Mutations in a minibinder designed against a DNA-3-methyladenine glycosylase family protein

The target was a DNA-3-methyladenine glycosylase family protein from Pseudomonadota.

Target sequence: MPAACTPWEALSWAVTGQQISVAAAVSLRRRLIAAAGQPVALHDGHADAPQQLWCMPEAAQVAQLSEDDLRAAGFSRGKTHTLRLLAQAVQSGELPLDDWAALPELPVAEIRERLLALKGIGPWTVNYMLLRGYGHLDGPLHGDVAVRRALARLLETESVDAAQTELWLRDFAPWRALVAAHLWASLSSTAF

Starting binder sequence: SEKERIENAASELVFLHRQGASQEELNEVLGEVFGDISDPYFNLKILIKKAKEEFKSLGEPKSVRISFLKKIFRFFAEVSAENPPIFLTTWFSQ

Computed backbone of the complex, before any changes:
């Protein structure tokens, strides 16, 4: 099992998971791995070690896939465009994800600016990637459905929208992502 | 038991908060209770549930309950910032 999520794995997984269930995102990842020429792990539904669920194909492998390949795997047209754009930018060095991780101080503002400029990348995707790919604790995850659900349960309301969640998390700087993770862990239906 | 310890702590924390206790005053109680608990995230769930029951039985306004819960989550964020909890590493490893 991989010991840690790389910046590319975190970013590509976040795009894959936009607006769909975790189960649907896992299925998309499996088909993407198959399209990239990596073997599909037969035991992820039958085995005790489903660690390949977080192993996105490398950016170079994804950059070689056509739009038709990604569409056939089940990616939406928008996700297909975004994923290919990201993979090509990483491969060319235009999007230097690993170089940012190697810096003595993570350049959060630059990462956010560069990623938000890309089509199909919103604040949720950037903050998720900052948390999972770089361990950045202060990118609020107010658009995350599971975080919003956990907050609704905490506040005993039927629902909470992204704006209400952002406002609630605002007071927790510099730990807004960490608080979102605590909400998820303490109040998610699967963990609770 | 740990559950009883946490439920008693929840009642104490609710009382202190209603009396105007600061974040630091609540942190002292929280630190004593959660400093040696084996599963802090399961136990946070117990704390939240008991505290909510206490605020409702006392008829306190929702705003008082919300400010209390913010202080609880701030404590856990501060404690875990340098030593991330197990569920956060599991979340990262998937």
């Amino acid at each position: 099992m991989p010991a840690a999520c790389t910046p590319w794995e975190a970013l590509s997984w976040a795009v894959t998971g936009q607006q769909i269930s975790v189960a649907a995102a896992v299925s998309l990842r499996r088909r993407l791995i198959a399209a990239a020429g990596q073997p599909v792990a037969l035991h992820d539904g039958h085995a005790d070690a489903p660690q390949q669920l977080w192993c996105m194909p490398e950016a170079a492998q994804v950059a070689q896939l056509s739009e038709d390949d990604l569409r056939a795997a089940g990616f939406s047209r928008g996700k297909t465009h975004t994923l290919r754009l990201l993979a090509q930018a990483v491969q060319s060095g235009e999007l230097p994800l690993d170089d940012w991780a190697a810096l003595p101080e993570l350049p959060v503002a630059e990462i956010r600016e560069r990623l938000l400029a890309l089509k199909g990348i919103g604040p949720w995707t950037v903050n998720y990637m900052l948390l999972r790919g770089y361990g950045h604790l202060d990118g609020p995850l107010h658009g995350d459905v599971a975080v919003r659900r956990a907050l609704a349960r905490l506040l005993e309301t039927e629902s909470v929208d992204a704006a209400q969640t952002e406002l609630w998390l605002r007071d927790f700087a510099p730990w807004r992502a960490l608080v979102a993770a605590h909400l998820w862990a303490s109040l998610s239906s699967t963990a609770f | 038991s740990e559950k009883e310890r946490i439920e008693n702590a929840a009642s104490e924390l609710v009382f202190l908060h209603r009396q105007g206790a600061s974040q630091e005053e609540l942190n002292e109680v929280l630190g004593e209770v959660f400093g040696d608990i084996s599963d802090p995230y399961f136990n946070l769930k117990i704390l939240i549930k008991k505290a909510k029951e206490e605020f409702k039985s006392l008829g306190e306004p929702k705003s008082v309950r919300i400010s209390f819960l913010k202080k609880i989550f701030r404590f856990f964020a501060e404690v875990s910032a340098e030593n991330p909890p197990i569920f956060l590493t599991t979340w990262f490893s998937q």

All structures and binding effects were computed, not measured.

1. The first candidate carried Y41D in helix 3 and F76M in helix 4 of the binder, where both aromatic residues had rested against target His182. Our calculations indicated that the pair favored complex formation, and the candidate became the parent for further mutations. Asp41 hydrogen-bonded to target His182 and touched Ala185 and Ser186, while Met76 stayed against the histidine but lacked the backbone hydrogen bond of Phe76. The new polar contact may have helped, although the mutations were not tested separately.

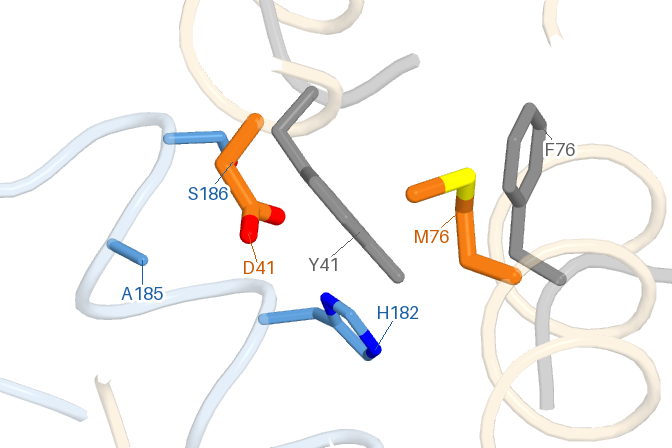
Y41D and F76M beside target His182, Ala185 and Ser186, with old side chains gray, new ones orange and target residues blue. In every panel, a dashed line is a polar contact in that particular model; a bond that most other predictions lack is treated as absent in the text.

2. S57R, P85E and W91I came next. Ser57 in helix 3 had no stable contact; in helix 5, Pro85 grazed target Leu178 and His182, and Trp91 lay against target Tyr128, Leu131, Leu141, Ala181 and Trp184. The prediction: a better binder, which became the parent. In a shifted pose, Ile91 met target Ala181, Trp184, Ala185 and Phe192, and binder Phe92 moved from target Trp13 and Val22 to Leu131 and Arg132. Arg57 remained free and Glu85 only brushed target Met1, so the smaller hydrophobic residue at 91 may have let the binder's tail settle better.

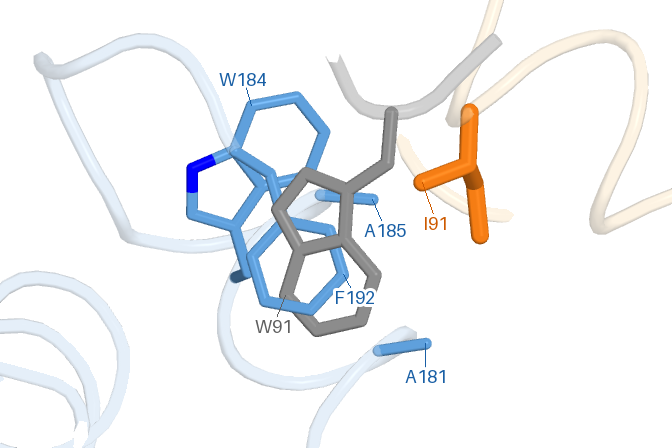
W91I with target Ala181, Trp184, Ala185 and Phe192, the old binder overlaid on the new pose.

3. A77S and A81I altered two helix 4 alanines lying on target Trp175, and Q94I altered the terminal residue, which touched target Trp184. When they were introduced into the parent, predicted binding declined sharply. No reliable pose emerged to explain this, though the surface around the target's Trp175 may require side chains that are both small and nonpolar.

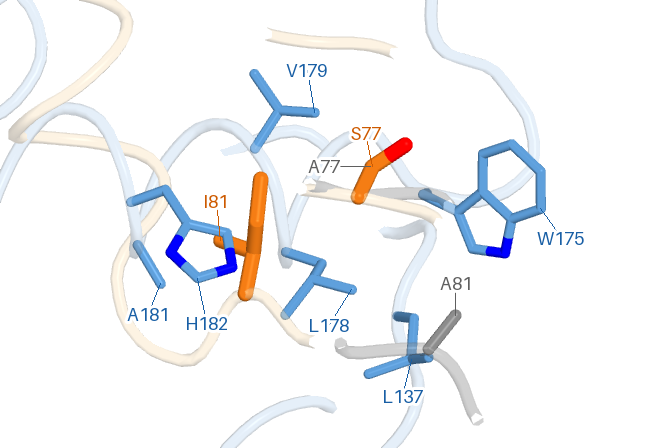
A77S and A81I overlaid on the parent's pose, with target Leu137, Trp175, Leu178, Val179, Ala181 and His182.

4. M76F, S80N and P84A were combined. Met76 had touched target His182, Ser80 in helix 4 had hydrogen-bonded to it and contacted Leu178, and Pro84 in helix 5 had met target Leu137. By the model's reckoning, this candidate was a far weaker binder than the parent. It docked differently, with Phe76 disengaged, Ala84 on target Trp175 and Asn80 just reaching that ring. The longer asparagine may have disrupted the histidine bond, or losing proline may have loosened helix 5.

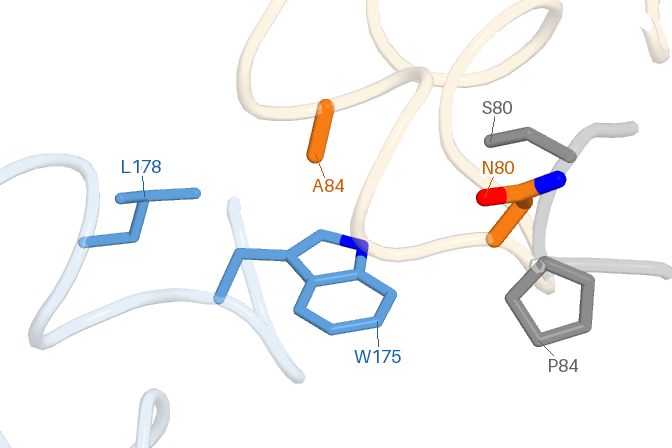
P84A and S80N with target Trp175 and Leu178, the old binder overlaid on the new pose.

5. The next mutations were R74K, E85D and F92L. Arg74 in helix 4 had bonded to the backbone of target Asp171 and leaned on Phe172, Glu85 had brushed target Met1, and Phe92 had contacted target Tyr128, Leu131, Arg132 and Phe192. Once they were made, the modelled interaction was undermined. Of those target partners, Lys74 kept only Phe172, Leu92 only Tyr128 and Asp85 none. Preserving charge and hydrophobicity apparently did not make up for a lost guanidinium bond and a broad aromatic face.

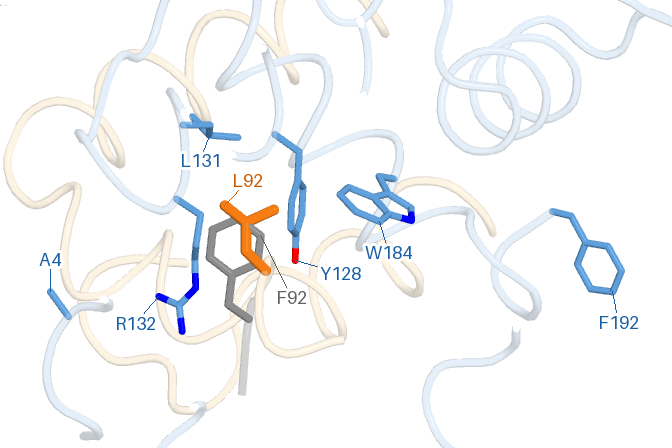
F92L with target Ala4, Tyr128, Leu131, Arg132, Trp184 and Phe192.

6. D41R and E78R reversed two charges. Asp41 had bonded to target His182 and touched Ala185, and Glu78 in helix 4 had lain on target Trp175. The computed verdict for binding was essentially no change, and the parent was retained. Arg41 kept the alanine contact without the hydrogen bond, and Arg78 still lay on the tryptophan. Neither negative charge seemed essential, unless the two effects cancelled.

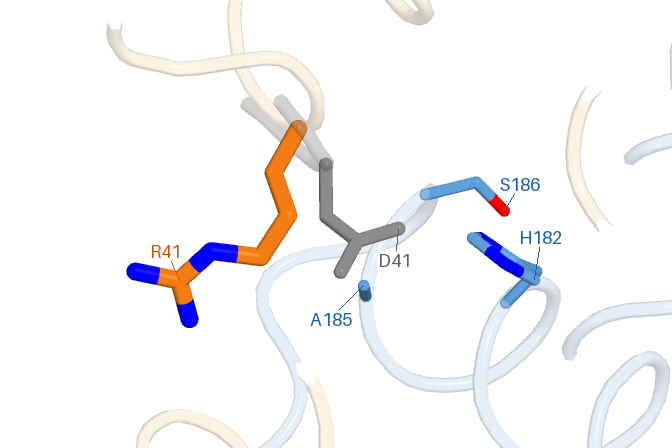
D41R with target His182, Ala185 and Ser186.

7. M76F and I91W restored two starting residues, alongside E85S. Met76 had contacted target His182, Glu85 had skimmed target Met1, and Ile91 had sat among target Ala181, Trp184, Ala185 and Phe192. Our calculations indicated that the set disfavored complex formation. Phe76 regained its backbone bond and Ser85 made no lasting contact. Trp91 spread over target Tyr128, Leu131 and Trp184, while binder Phe92 lost target Phe192, suggesting that the bulky indole disturbed its neighbor's packing.

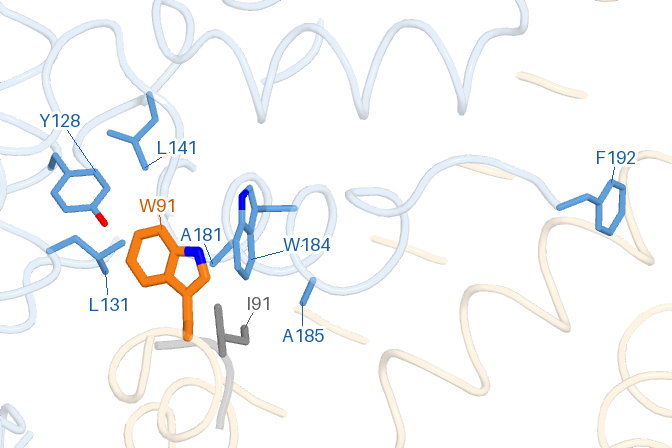
I91W with target Tyr128, Leu131, Leu141, Ala181, Trp184, Ala185 and Phe192.

8. E85S and I91W were then combined with P84A, which removed the proline lying against target Leu137. The predicted result: a much worse binder. The pose changed, leaving Trp91 without a stable partner, Ala84 grazing target Leu178 and Ser85 hydrogen-bonded to target His182. Both candidates containing P84A had docked differently, consistent with the rigid proline orienting helix 5, although neither isolated it.

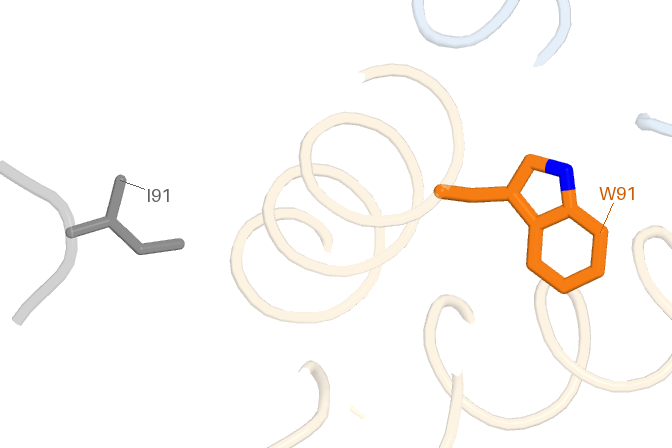
I91W, with the old binder overlaid on the new pose and no target residue near enough to draw.

9. D41V replaced the aspartate bonded to target His182, and A81L enlarged an alanine facing target Trp175. When both entered the parent, predicted binding fell steeply. Val41 only skimmed target Ala185 and Ser186, whereas Leu81 reached target Met1, Trp175 and Leu178. The pose shifted and binder Ala77 left the tryptophan. Since the Asp41 bond had been lost without net cost in candidate 6, crowding at position 81 seemed the likelier cause.

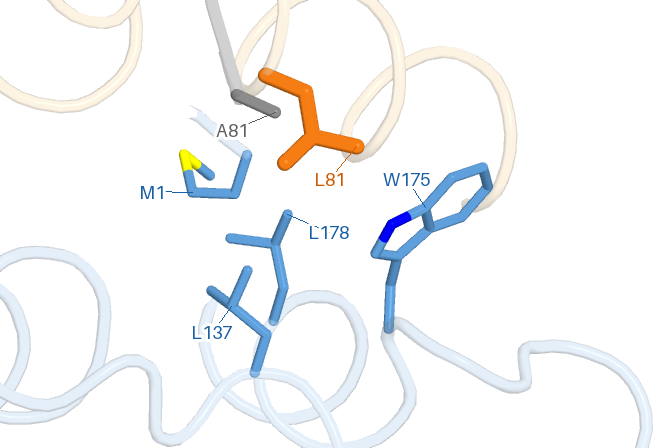
A81L with target Met1, Leu137, Trp175 and Leu178, the old binder overlaid on the new pose.

10. K70E, R74N and L88Q followed. Lys70 in helix 4 had formed a salt bridge with target Asp171 and lain along Trp168 and Phe172. Arg74 had bonded to that aspartate's backbone, and Leu88 in helix 5 had touched target Leu131. The model rated this candidate a far weaker binder and could not place it reliably. Glu70 would plausibly repel the aspartate, while the other mutations sacrificed reach and hydrophobicity.

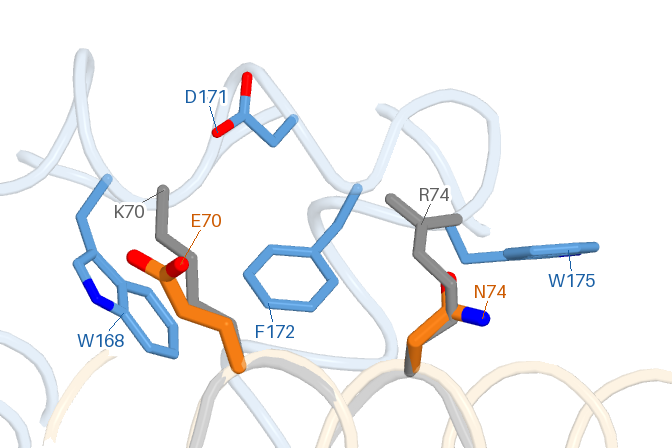
K70E and R74N overlaid on the parent's pose, with target Trp168, Asp171, Phe172 and Trp175.

11. K52I, S80L and E85V introduced hydrophobic side chains. Lys52 in helix 3 had hydrogen-bonded to the backbone of target Arg153 and Leu154, Ser80 had bonded to target His182, and Glu85 had been peripheral. With these mutations made, the computed interaction was severely weakened. Ile52 scarcely reached target Leu154 and Glu156, Leu80 touched target Leu178 and His182 without bonding, and Val85 grazed target Ala3. Nonpolar contact probably could not replace the lost hydrogen bonds.

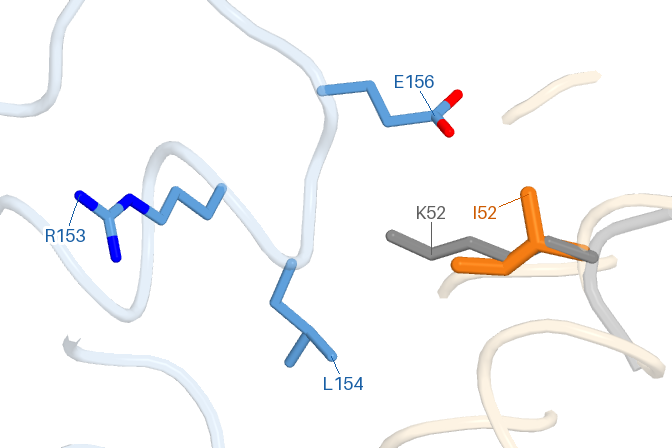
K52I with target Arg153, Leu154 and Glu156.

12. R65N, F73Y and A77H all lay in helix 4. Arg65 had formed a salt bridge with target Glu156, Phe73 had nestled among target Leu154, Trp168, Phe172, Val179, His182 and Leu183, and Ala77 had faced target Trp175. The predicted verdict was severe impairment of binding. No dependable pose was obtained, but a hydroxyl in a largely nonpolar pocket, extra bulk at 77 and the lost charge pair were all plausible causes.

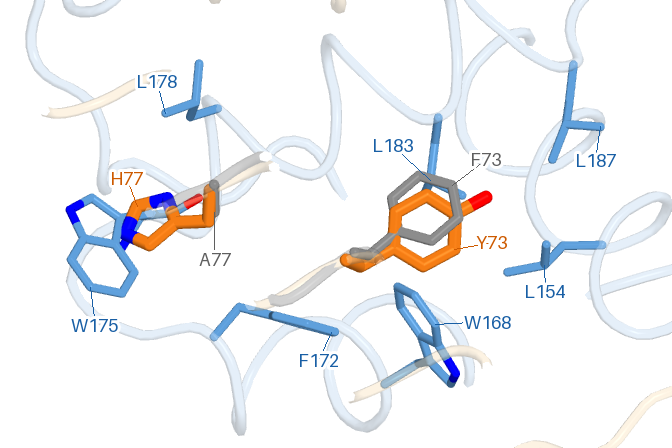
F73Y and A77H overlaid on the parent's pose, with target Leu154, Trp168, Phe172, Trp175, Leu178, Leu183 and Leu187.

13. L44A, E78R and I91R changed residues that had touched, respectively, target Ser186, Trp175 and the patch around Trp184. Our calculations indicated that they disfavored complex formation. Ala44 in helix 3 lost contact, Arg78 stayed on the tryptophan, and Arg91 retained only target Ala185 and Phe192. Because E78R had also appeared in a neutral candidate, shortening residue 44 or placing a charge on the nonpolar patch was the more likely explanation.

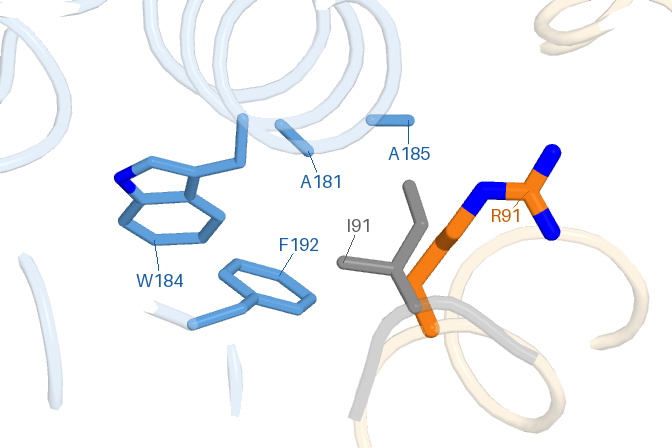
I91R with target Ala181, Trp184, Ala185 and Phe192.

14. V64Q, S80T and I86T were made together. Val64 in helix 4 and Ile86 in helix 5 had no persistent contacts, whereas Ser80 engaged target Leu178 and His182. The prediction: a better binder, adopted as the parent. Thr80 kept those interactions, including the hydrogen bond, and added packing against the histidine. Binder Phe92 gained target Trp184, and binder Gln94 formed backbone hydrogen bonds with target Arg29 and Arg132. The added methyl at 80 plausibly helped, though Gln64 and Thr86, still out of contact, could have acted indirectly.

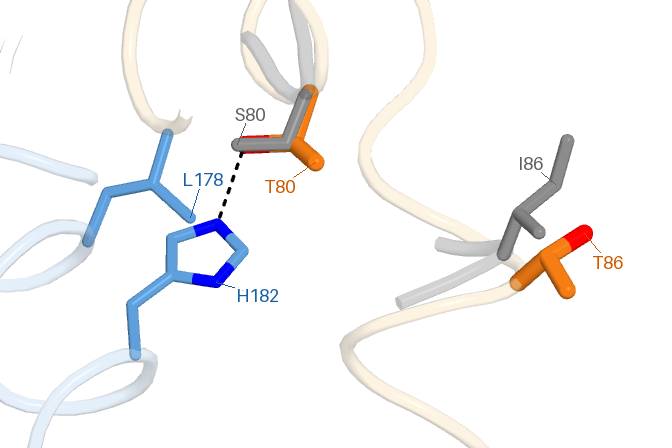
S80T and I86T with target Leu178 and His182.

15. D41Y, T80S and I91W returned three positions to their starting residues. Asp41 and Thr80 had both bonded to target His182, and Ile91 had touched target Trp184. With these reversions, modelled binding declined. Tyr41 and Ser80 still bonded to the histidine, but Ser80 lacked threonine's packing, Trp91 merely brushed target Ala185, and binder Phe87 lost target Leu178, Ala181 and Ala185. Looser packing therefore seemed responsible.

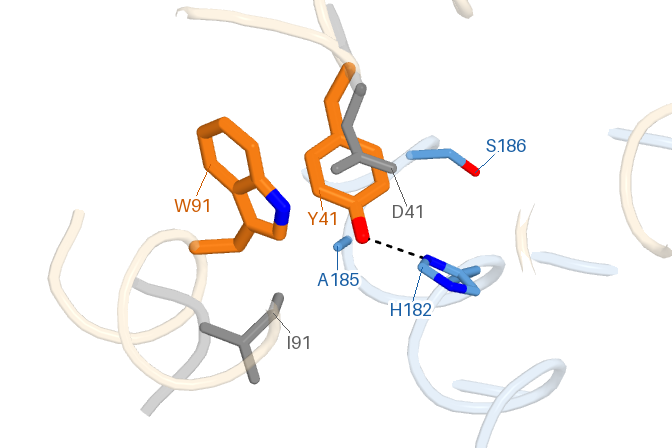
I91W and D41Y with target His182, Ala185 and Ser186, the old binder overlaid on the new pose.

16. F73L replaced the ring in the target's hydrophobic pocket, and A81E replaced an alanine on target Trp175. By the model's reckoning, the candidate bound far more weakly than the parent. Leu73 no longer reached target Leu154 or His182. Glu81 hydrogen-bonded to the tryptophan, but binder Asp41, Arg74 and Gln94 each lost a bond. An underfilled pocket, bulk at 81, or both could account for this.

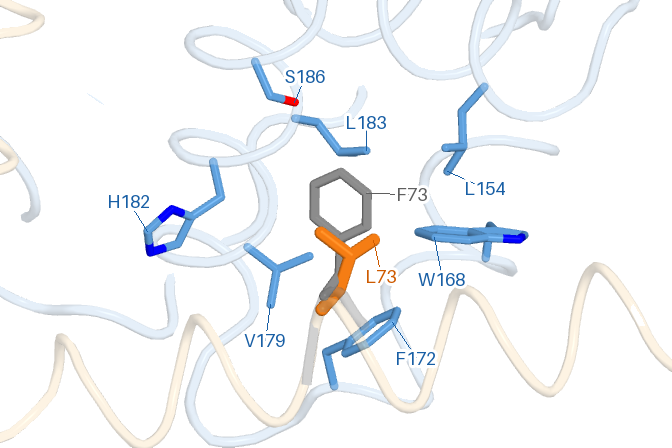
F73L with target Leu154, Trp168, Phe172, Val179, His182, Leu183 and Ser186.

Candidate 14 was the best design overall and was predicted to bind far better than the start. It carried Y41D, S57R, V64Q, F76M, S80T, P85E, I86T and W91I.

Final binder sequence: SEKERIENAASELVFLHRQGASQEELNEVLGEVFGDISDPDFNLKILIKKAKEEFKRLGEPKSQRISFLKKIFRFMAEVTAENPETFLTTIFSQ

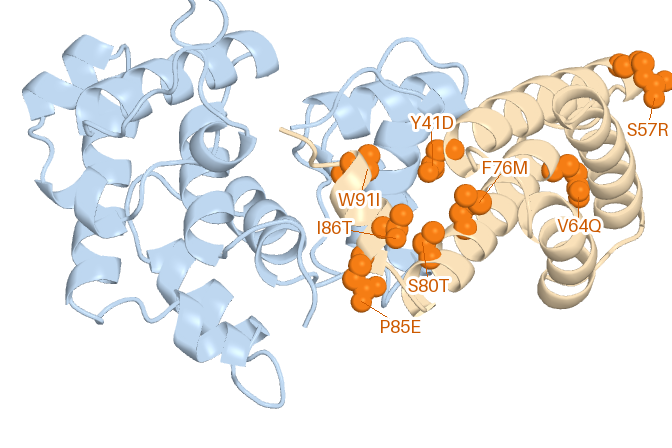
The final complex, with the target pale blue, the binder pale orange and side chains differing from the start as orange spheres.

Because mutations always came in groups, preferences at single positions remained inferences. The predictions favored a binder with phenylalanine at 73 filling the hydrophobic pocket, alanines at 77 and 81 against target Trp175, and a small hydrogen-bonding residue, preferably threonine, at 80 beside target His182. Binder Asp41 and Met76 also suited that histidine, though position 41 appeared more tolerant. Toward the binder's tail, they favored proline at 84, a compact hydrophobic residue at 91 and aromatic Phe92, with Phe87 supplying further packing. They also favored keeping long basic side chains at 52, 65, 70 and 74 to engage target Glu156, Asp171 and nearby backbone. Changes to avoid were bulk or polarity at 77 and 81, tyrosine or leucine at 73, tryptophan or arginine at 91, and loss of the proline or of those basic residues' polar contacts.